Substitutions in an antibody Fv against a PQQ enzyme-like repeat protein

Target, from Sulfurisoma sediminicola (possibly a single domain): MFMFLLLDTRTGQITQVQWNIETEKRFTEPLNLKPLVADGKPGRFTLYPTQNVYTFILLDQVSGNSWQVQWGKNPLITPIN

Starting Fv: VH: QVQLVQSGAEVKKPGSSVKVSCKASGGSSSLYTVSWVRQAPGQGLEWMGWIIPFFGTTNYAQKFQGRVIITADESSNTAYMELNSLKSEDTAVYYCAKPGDDDDDSLWPEDYVRLGIWGQGTMVTVSS VL: DIVLTQTPLSLPVSLGDQASISCRSSQSLVDNNIKDNLHWYLQKPGQSPKLLIYKISDRFSGVPDRFSGSGSGTDFTLKISRVEAEDLGVYFCSQADPQLRITFGAGTKLELK

Predicted complex (target, then binder):
Amino acid sequence: MFMFLLLDTRTGQITQVQWNIETEKRFTEPLNLKPLVADGKPGRFTLYPTQNVYTFILLDQVSGNSWQVQWGKNPLITPIN
Amino acid sequence: QVQLVQSGAEVKKPGSSVKVSCKASGGSSSLYTVSWVRQAPGQGLEWMGWIIPFFGTTNYAQKFQGRVIITADESSNTAYMELNSLKSEDTAVYYCAKPGDDDDDSLWPEDYVRLGIWGQGTMVTVSS
Amino acid sequence: DIVLTQTPLSLPVSLGDQASISCRSSQSLVDNNIKDNLHWYLQKPGQSPKLLIYKISDRFSGVPDRFSGSGSGTDFTLKISRVEAEDLGVYFCSQADPQLRITFGAGTKLELK
Repeated sequence: MFMFLLLDTRTGQITQVQWNIETEKRFTEPLNLKPLVADGKPGRFTLYPTQNVYTFILLDQVSGNSWQVQWGKNPLITPIN
Repeated sequence: QVQLVQSGAEVKKPGSSVKVSCKASGGSSSLYTVSWVRQAPGQGLEWMGWIIPFFGTTNYAQKFQGRVIITADESSNTAYMELNSLKSEDTAVYYCAKPGDDDDDSLWPEDYVRLGIWGQGTMVTVSS
Repeated sequence: DIVLTQTPLSLPVSLGDQASISCRSSQSLVDNNIKDNLHWYLQKPGQSPKLLIYKISDRFSGVPDRFSGSGSGTDFTLKISRVEAEDLGVYFCSQADPQLRITFGAGTKLELK
């Protein structure tokens, strides 16, 4: 049983994915429901890990905006700037 | 029911290395995370590190960084702990441990380090 | 690094007594996924440790309800409402930090008077 983060690099949308060899135990759960930008291009958004296993930094490489992304049981995306 | 079976006791000389095995049996479940914990005679528990076999990711206690190597062979459901440059203070019982069967089906990273199932322990004696 | 300080180091009891064991963490974890990552283990003489209480207060499978855990922040407590002979041994608290590195307390030996 493994957890992954999927990033749509065009929109900044992040999905938590639980993969399991047993298909019925797989699920996905979105962290943010809305695109952060309407017309982004592939590669606009990037996730960077931190020393906290539950925390990533999401960067919009076009605007320079960034967010603290907390995934897990209580997901949260918070603007840094 | 998953059980962890460790390799037998070892007597080593200072400066040598030891490699302890830990085999999961009693099911087909993935190892997820295996931690290694040691206990010197009459002393408390000391965490050495863990491995997440699927990712090959390790995390070692600072005290053992550079001396410990934790590996896994997923095909045999076996984890290994190798401790190098042995000293007399490394005399201890070495345990492997993993998350228990009563864990939530949605296993979060903090659940990976919960030590629900323990091996029987492997005594390693370092003496000249 | 997190340091867990257990008190007392030795706890003499009579069977049937209530027992209380303290664990104090050197720092409070603020991350919502890991702040409750405080566990209790029992090691009976000659045996491997066994998980007793996880996430501060949840009893592991097969653990009698005379065991209860509580606490928050930096201060945590394990209570045994009526000590039985099978409860004798060494109790360790354990916590993981945000990198999931594990720390143990030094242990509290529960022994007969």

Heavy and light chain residues carry the prefixes H: and L:, numbered sequentially along each chain; target residues have no prefix. At the starting site, H:Y32, H:F54 and H:F55 lay against M1, F2 and F4, while CDR-H3 covered M3, Y54 and W71 to K73. The light chain met the stretch from Q51 to Y54 and the backbone of W71 and K73. All structures and binding effects here were computed, not measured.

The variant with L to W at position H:107 showed essentially unchanged predicted binding. This CDR-H3 leucine had only grazed M1 and M3, and the tryptophan could not be placed reliably. The starting design remained the baseline.

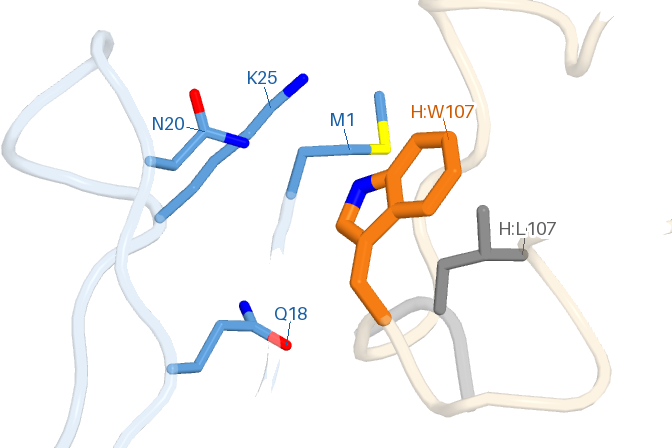
L to W at H:107 near M1, Q18 and N20, with the old side chain gray, the new one orange and target residues blue. Dashes in these pictures mark polar contacts in a single prediction; the text goes by what most predictions agree on, which may be fewer bonds.

In silico, N to Y at position L:32 made little difference to affinity. The tyrosine gave this CDR-L1 position a new contact with N74, but L:Q99 lost Q51, possibly offsetting it. It was not kept.

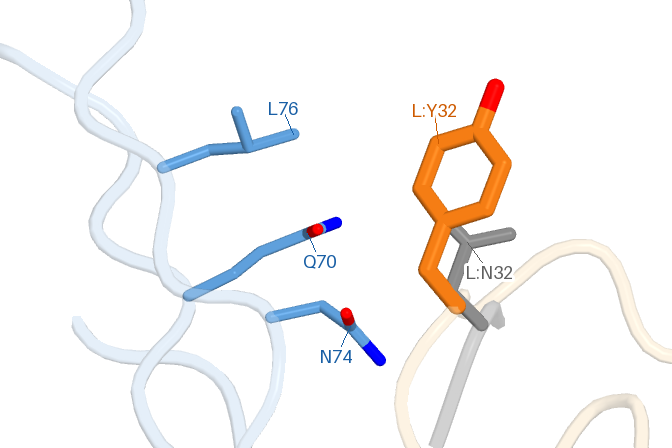
N to Y at L:32, with Q70, N74 and L76.

With D to N at position H:105 and N to D at position L:33, predicted engagement faded. H:D105 had no stable contact, whereas L:N33 had hydrogen-bonded to the W71 and K73 backbone. Aspartate lacks that amide donor, a possible cause, though the pose was uncertain. The baseline stood.

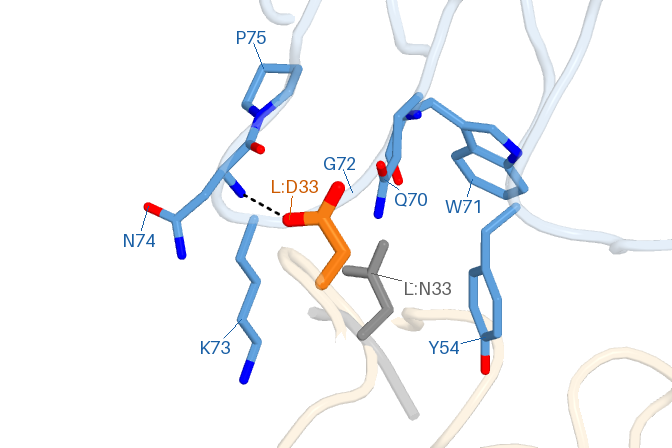
N to D at L:33, with Y54 and W71 to N74.

E to P at position H:110 with Y to W at position H:112 made the modelled binder stick less tightly. Proline could not reproduce the glutamate's hydrogen bond to Y54, and H:Y112 had only brushed M1 to M3. Neither replacement was placed with confidence, and both were dropped.

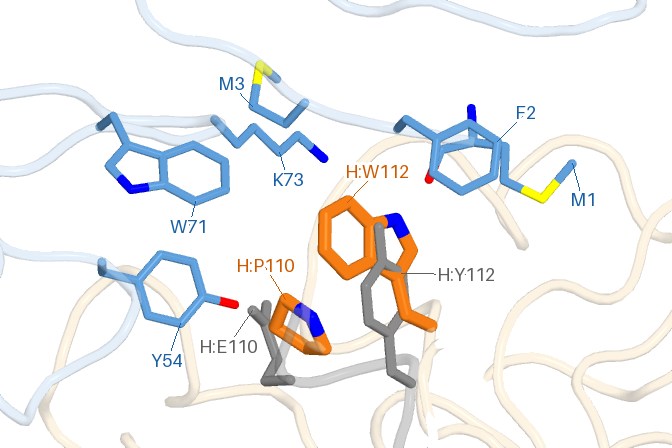
E to P at H:110 and Y to W at H:112, with M1 to M3 and Y54.

The variant with L to Y at position H:107 and D to F at position H:111 showed reduced predicted binding. Both CDR-H3 residues had been marginal to the interface, and the unresolved pose left the loss unexplained. The pair was set aside.

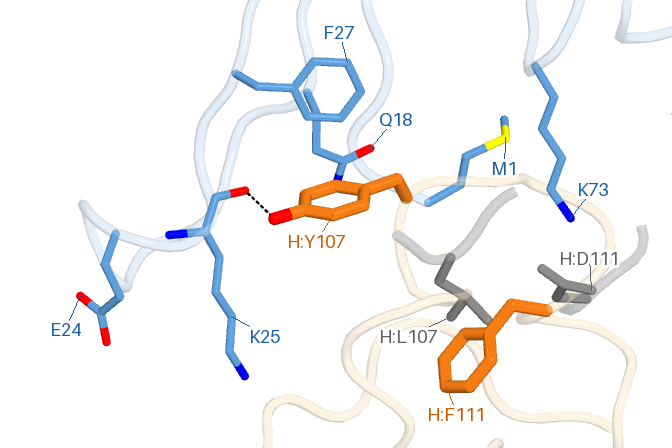
L to Y at H:107 and D to F at H:111, with M1, F27 and K73.

In silico, Y to E at position H:32 with F to L at position H:55 left affinity about level. The original rings had rested on M1 and on F2 and F4, respectively. No dependable pose showed why their removal was tolerated, and the baseline was unchanged.

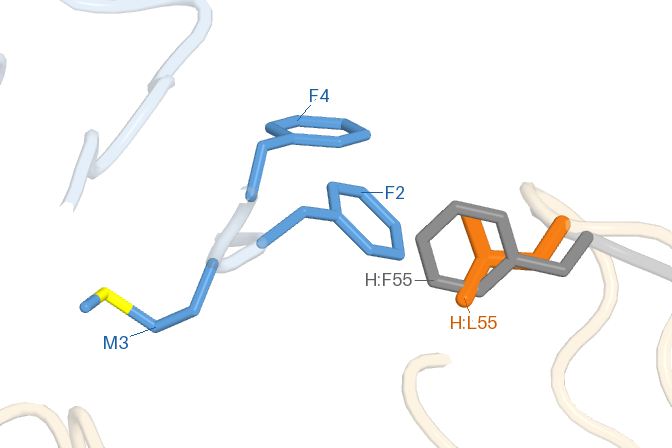
F to L at H:55, with F2, M3 and F4.

With L to S at position H:107 and W to Y at position H:108, engagement was predicted to weaken. The tryptophan had spanned M3, Y54 and W71 to K73. A smaller ring might cover less of that surface, but the pose was uncertain and the substitutions were not separated. Neither was retained.

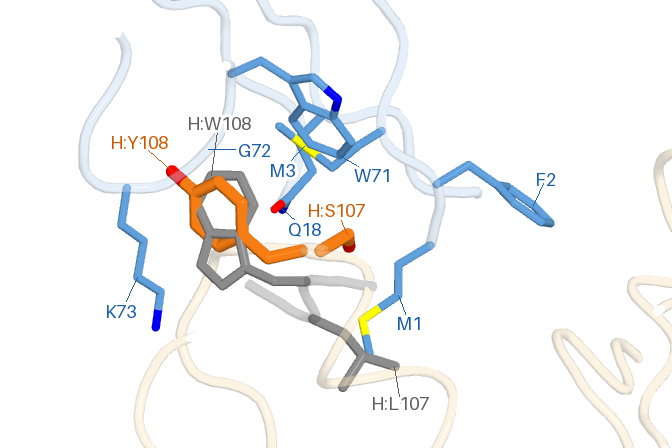
L to S at H:107 and W to Y at H:108, with M3 and W71 to K73.

Put simply, I to L at position L:102 made the binder stick more tightly in the prediction. Neither side chain at this CDR-L3 position held a target contact, yet H:Y32 gained packing against F2, suggesting an indirect effect. This became the baseline.

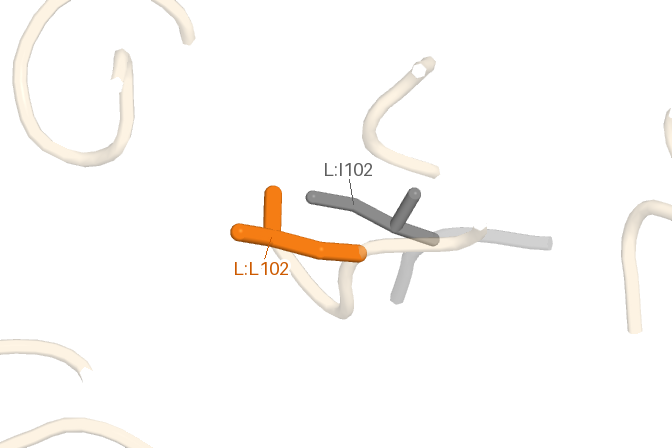
I to L at L:102, with no target residue close enough to draw.

The variant with S to R at position H:29 showed reduced predicted binding and was discarded. The CDR-H1 serine had no lasting contact and the arginine could not be located, so contacts offered no explanation.

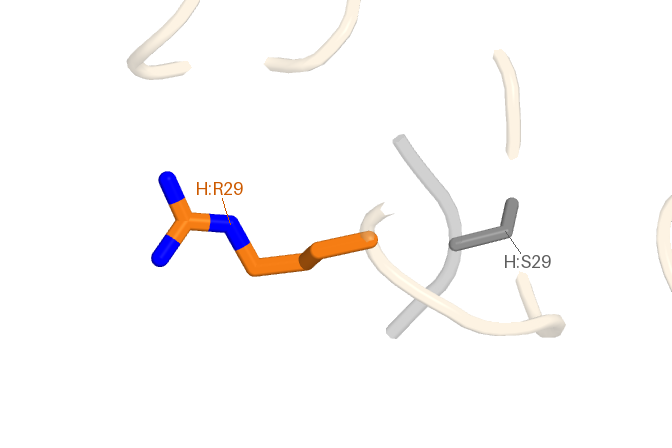
S to R at H:29, laid onto the earlier design's pose, with no target residue close enough to draw.

In silico, S to R at position H:29 with P to I at position H:109 lowered affinity sharply. The proline had sat against V53, Y54 and W71. Losing its ring may have loosened CDR-H3 in this background, although no reliable pose emerged. The baseline held.

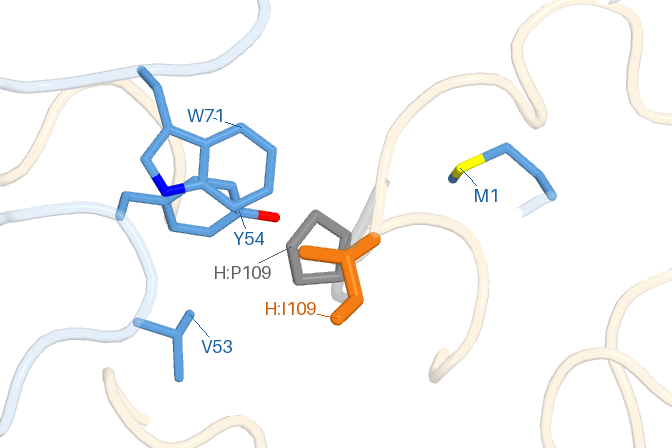
P to I at H:109, with V53, Y54 and W71.

With S to K at position H:106 and P to I at position H:109, predicted engagement intensified. Unlike the serine, the lysine reached F27, while the isoleucine kept the proline's partners. The pose shifted: H:S28 and H:S30 hydrogen-bonded to E22 and N20, respectively, and H:W108 reached E29. H:Y32 lost F2, and H:E110 and L:N33 lost their Y54 contacts. The pair became the baseline, and its contrast with the preceding variant suggested that the effect of isoleucine depended on context.

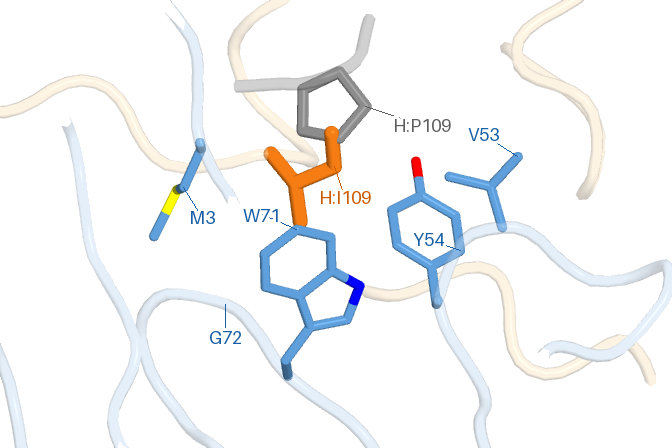
P to I at H:109, with M3, V53, Y54 and W71.

S to R at position H:29 with L to A at position L:100 made the modelled binder stick far more tightly. The arginine only skimmed E22, and the alanine gave up most of the leucine's packing on V53 and Y54. These faint contacts did not explain the gain, though a smaller residue may have let the Fv settle closer. Both entered the baseline, even though arginine alone had fared worse in the earlier background.

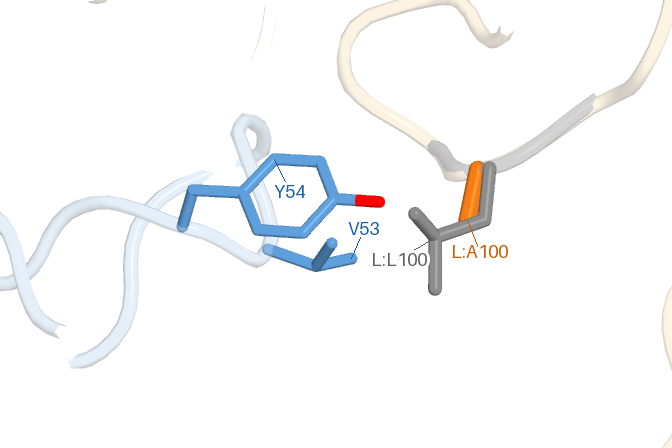
L to A at L:100, with V53 and Y54.

The variant with F to V at position H:55 and Y to N at position H:112 showed reduced predicted binding. Valine kept F2 but lost F4. H:Y112 had by then packed against F2 and hydrogen-bonded to Q18 and the M3 backbone; asparagine held none of these, probably being too short. H:F54 also moved from M1 and F4 to F2. New bonds from H:R29 to E22 and H:K106 to E29 did not compensate, and the pair was dropped.

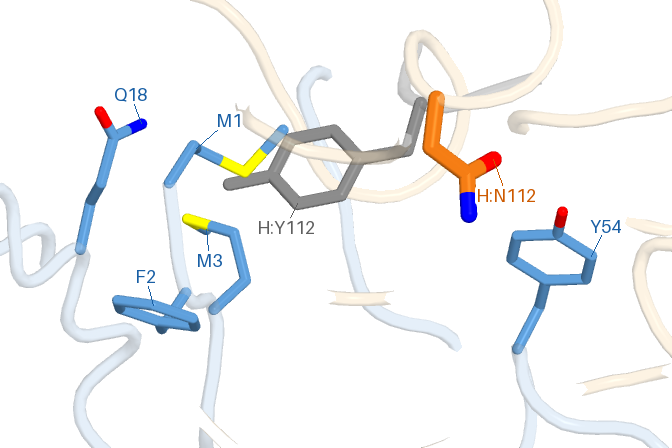
Y to N at H:112, with F2, M3 and Q18.

In silico, I to L at position H:109 lowered affinity greatly. Leucine kept Y54 and W71 but lost F2. H:I52 also lost F2, and H:F54 exchanged M1 and F4 for F2, while H:K106 gained a salt bridge to E29. Because the two side chains are isomers, shape probably mattered more than hydrophobicity. Isoleucine stayed.

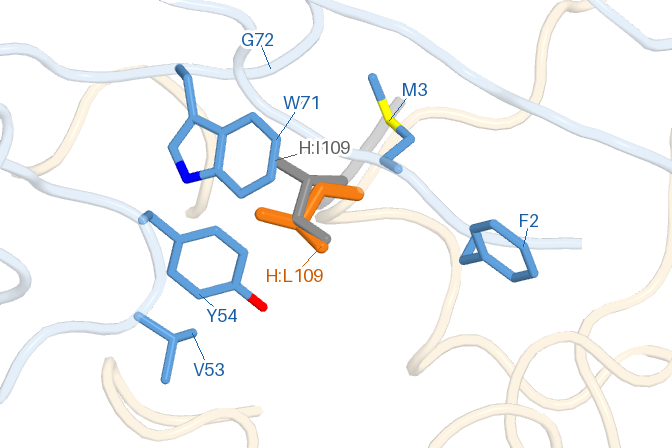
I to L at H:109, with F2, Y54 and W71.

With I to P at position H:109 and D to N at position L:31, predicted engagement faded. Proline kept Y54 and W71 and added M3 and G72 but, like leucine, missed F2. Asparagine kept T55 and Q70 while trading the N52 hydrogen bond for one to the Y54 backbone. Either change could have been responsible, and neither was kept.

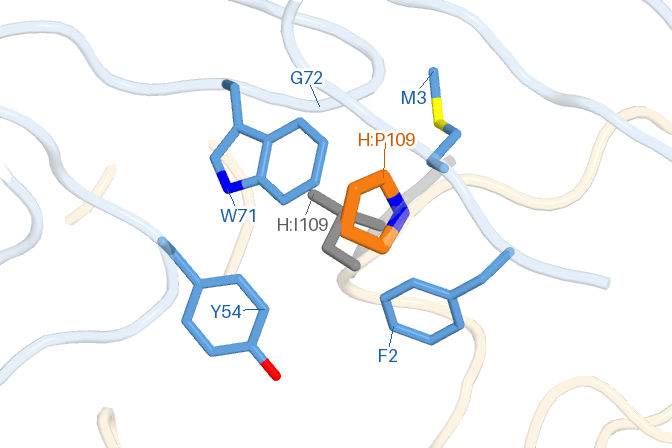
I to P at H:109, with F2, M3, Y54 and W71.

D to F at position L:31 with A to D at position L:100 made the binder stick far less tightly in the prediction. Phenylalanine lost the hydrogen bonds to N52 and T55 and the contact with Q70. The new aspartate hydrogen-bonded to Y54 and L:N33 gained a bond to Q70, but a charge beside V53 may have been costly. The baseline was retained.

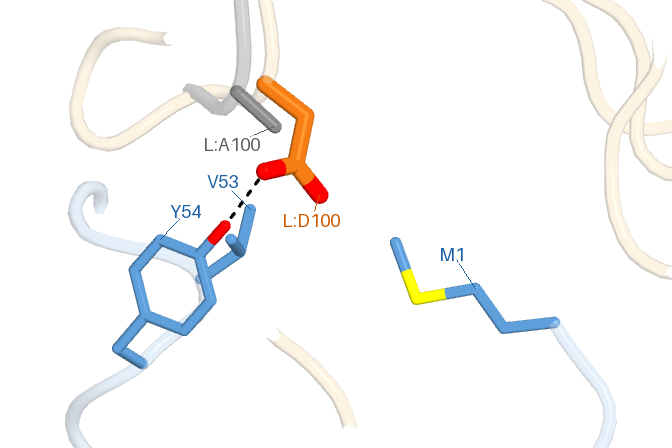
A to D at L:100, with V53 and Y54.

The variant with D to G at position H:101 and K to H at position H:106 showed reduced predicted binding and was not adopted. Glycine removed a salt bridge to K25, whereas histidine still lay against F27. The lost charge pair seemed the likelier cause, though it was not tested alone.

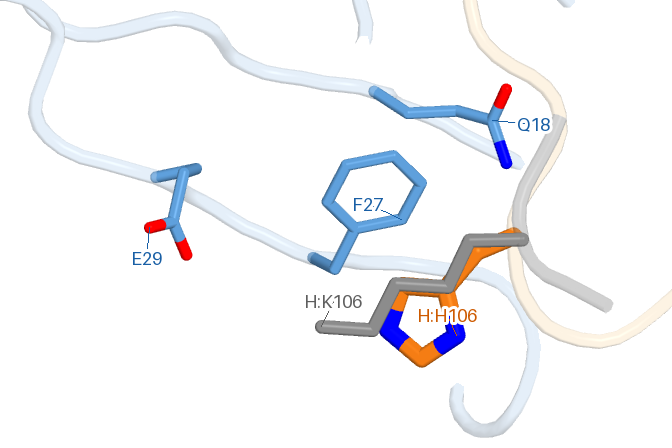
K to H at H:106, with Q18, F27 and E29.

The best design carried R at H:29, K at H:106, I at H:109, A at L:100 and L at L:102. Its interface was modelled with confidence, and its predicted binding was far better than at the start.

Final Fv: VH: QVQLVQSGAEVKKPGSSVKVSCKASGGSRSLYTVSWVRQAPGQGLEWMGWIIPFFGTTNYAQKFQGRVIITADESSNTAYMELNSLKSEDTAVYYCAKPGDDDDDKLWIEDYVRLGIWGQGTMVTVSS VL: DIVLTQTPLSLPVSLGDQASISCRSSQSLVDNNIKDNLHWYLQKPGQSPKLLIYKISDRFSGVPDRFSGSGSGTDFTLKISRVEAEDLGVYFCSQADPQARLTFGAGTKLELK

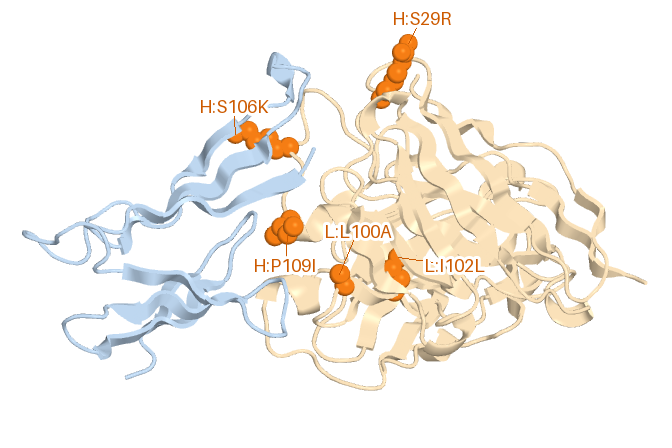
The whole final complex, with the target pale blue, the binder pale orange and side chains that differ from the start as orange spheres.

Overall, the predictions favored hydrophobic cover for M1 to F4, supplied by H:Y32, H:I52, H:F54 and H:F55. In the final pose they favored isoleucine at H:109, bridging F2, Y54 and W71, which was the clearest single-position preference. Beside it sat large aromatics: H:W108 across M3, F27 and G72, and H:Y112 packing on F2 while hydrogen-bonding to Q18 and M3. Polar contacts surrounded this core, with aspartate at H:101 for K25, aspartate at L:31 for N52 and T55, and asparagine at L:33 for the W71 backbone. Lysine at H:106 and a small, uncharged residue at L:100 were favored as parts of paired substitutions.

The predictions disfavored leucine at H:109 and, on evidence from pairs only, shrinking H:108 or H:112, removing the acids at H:101 or L:31, and adding acids at L:33 or L:100. Extra aromatic bulk at the margins brought no predicted gain.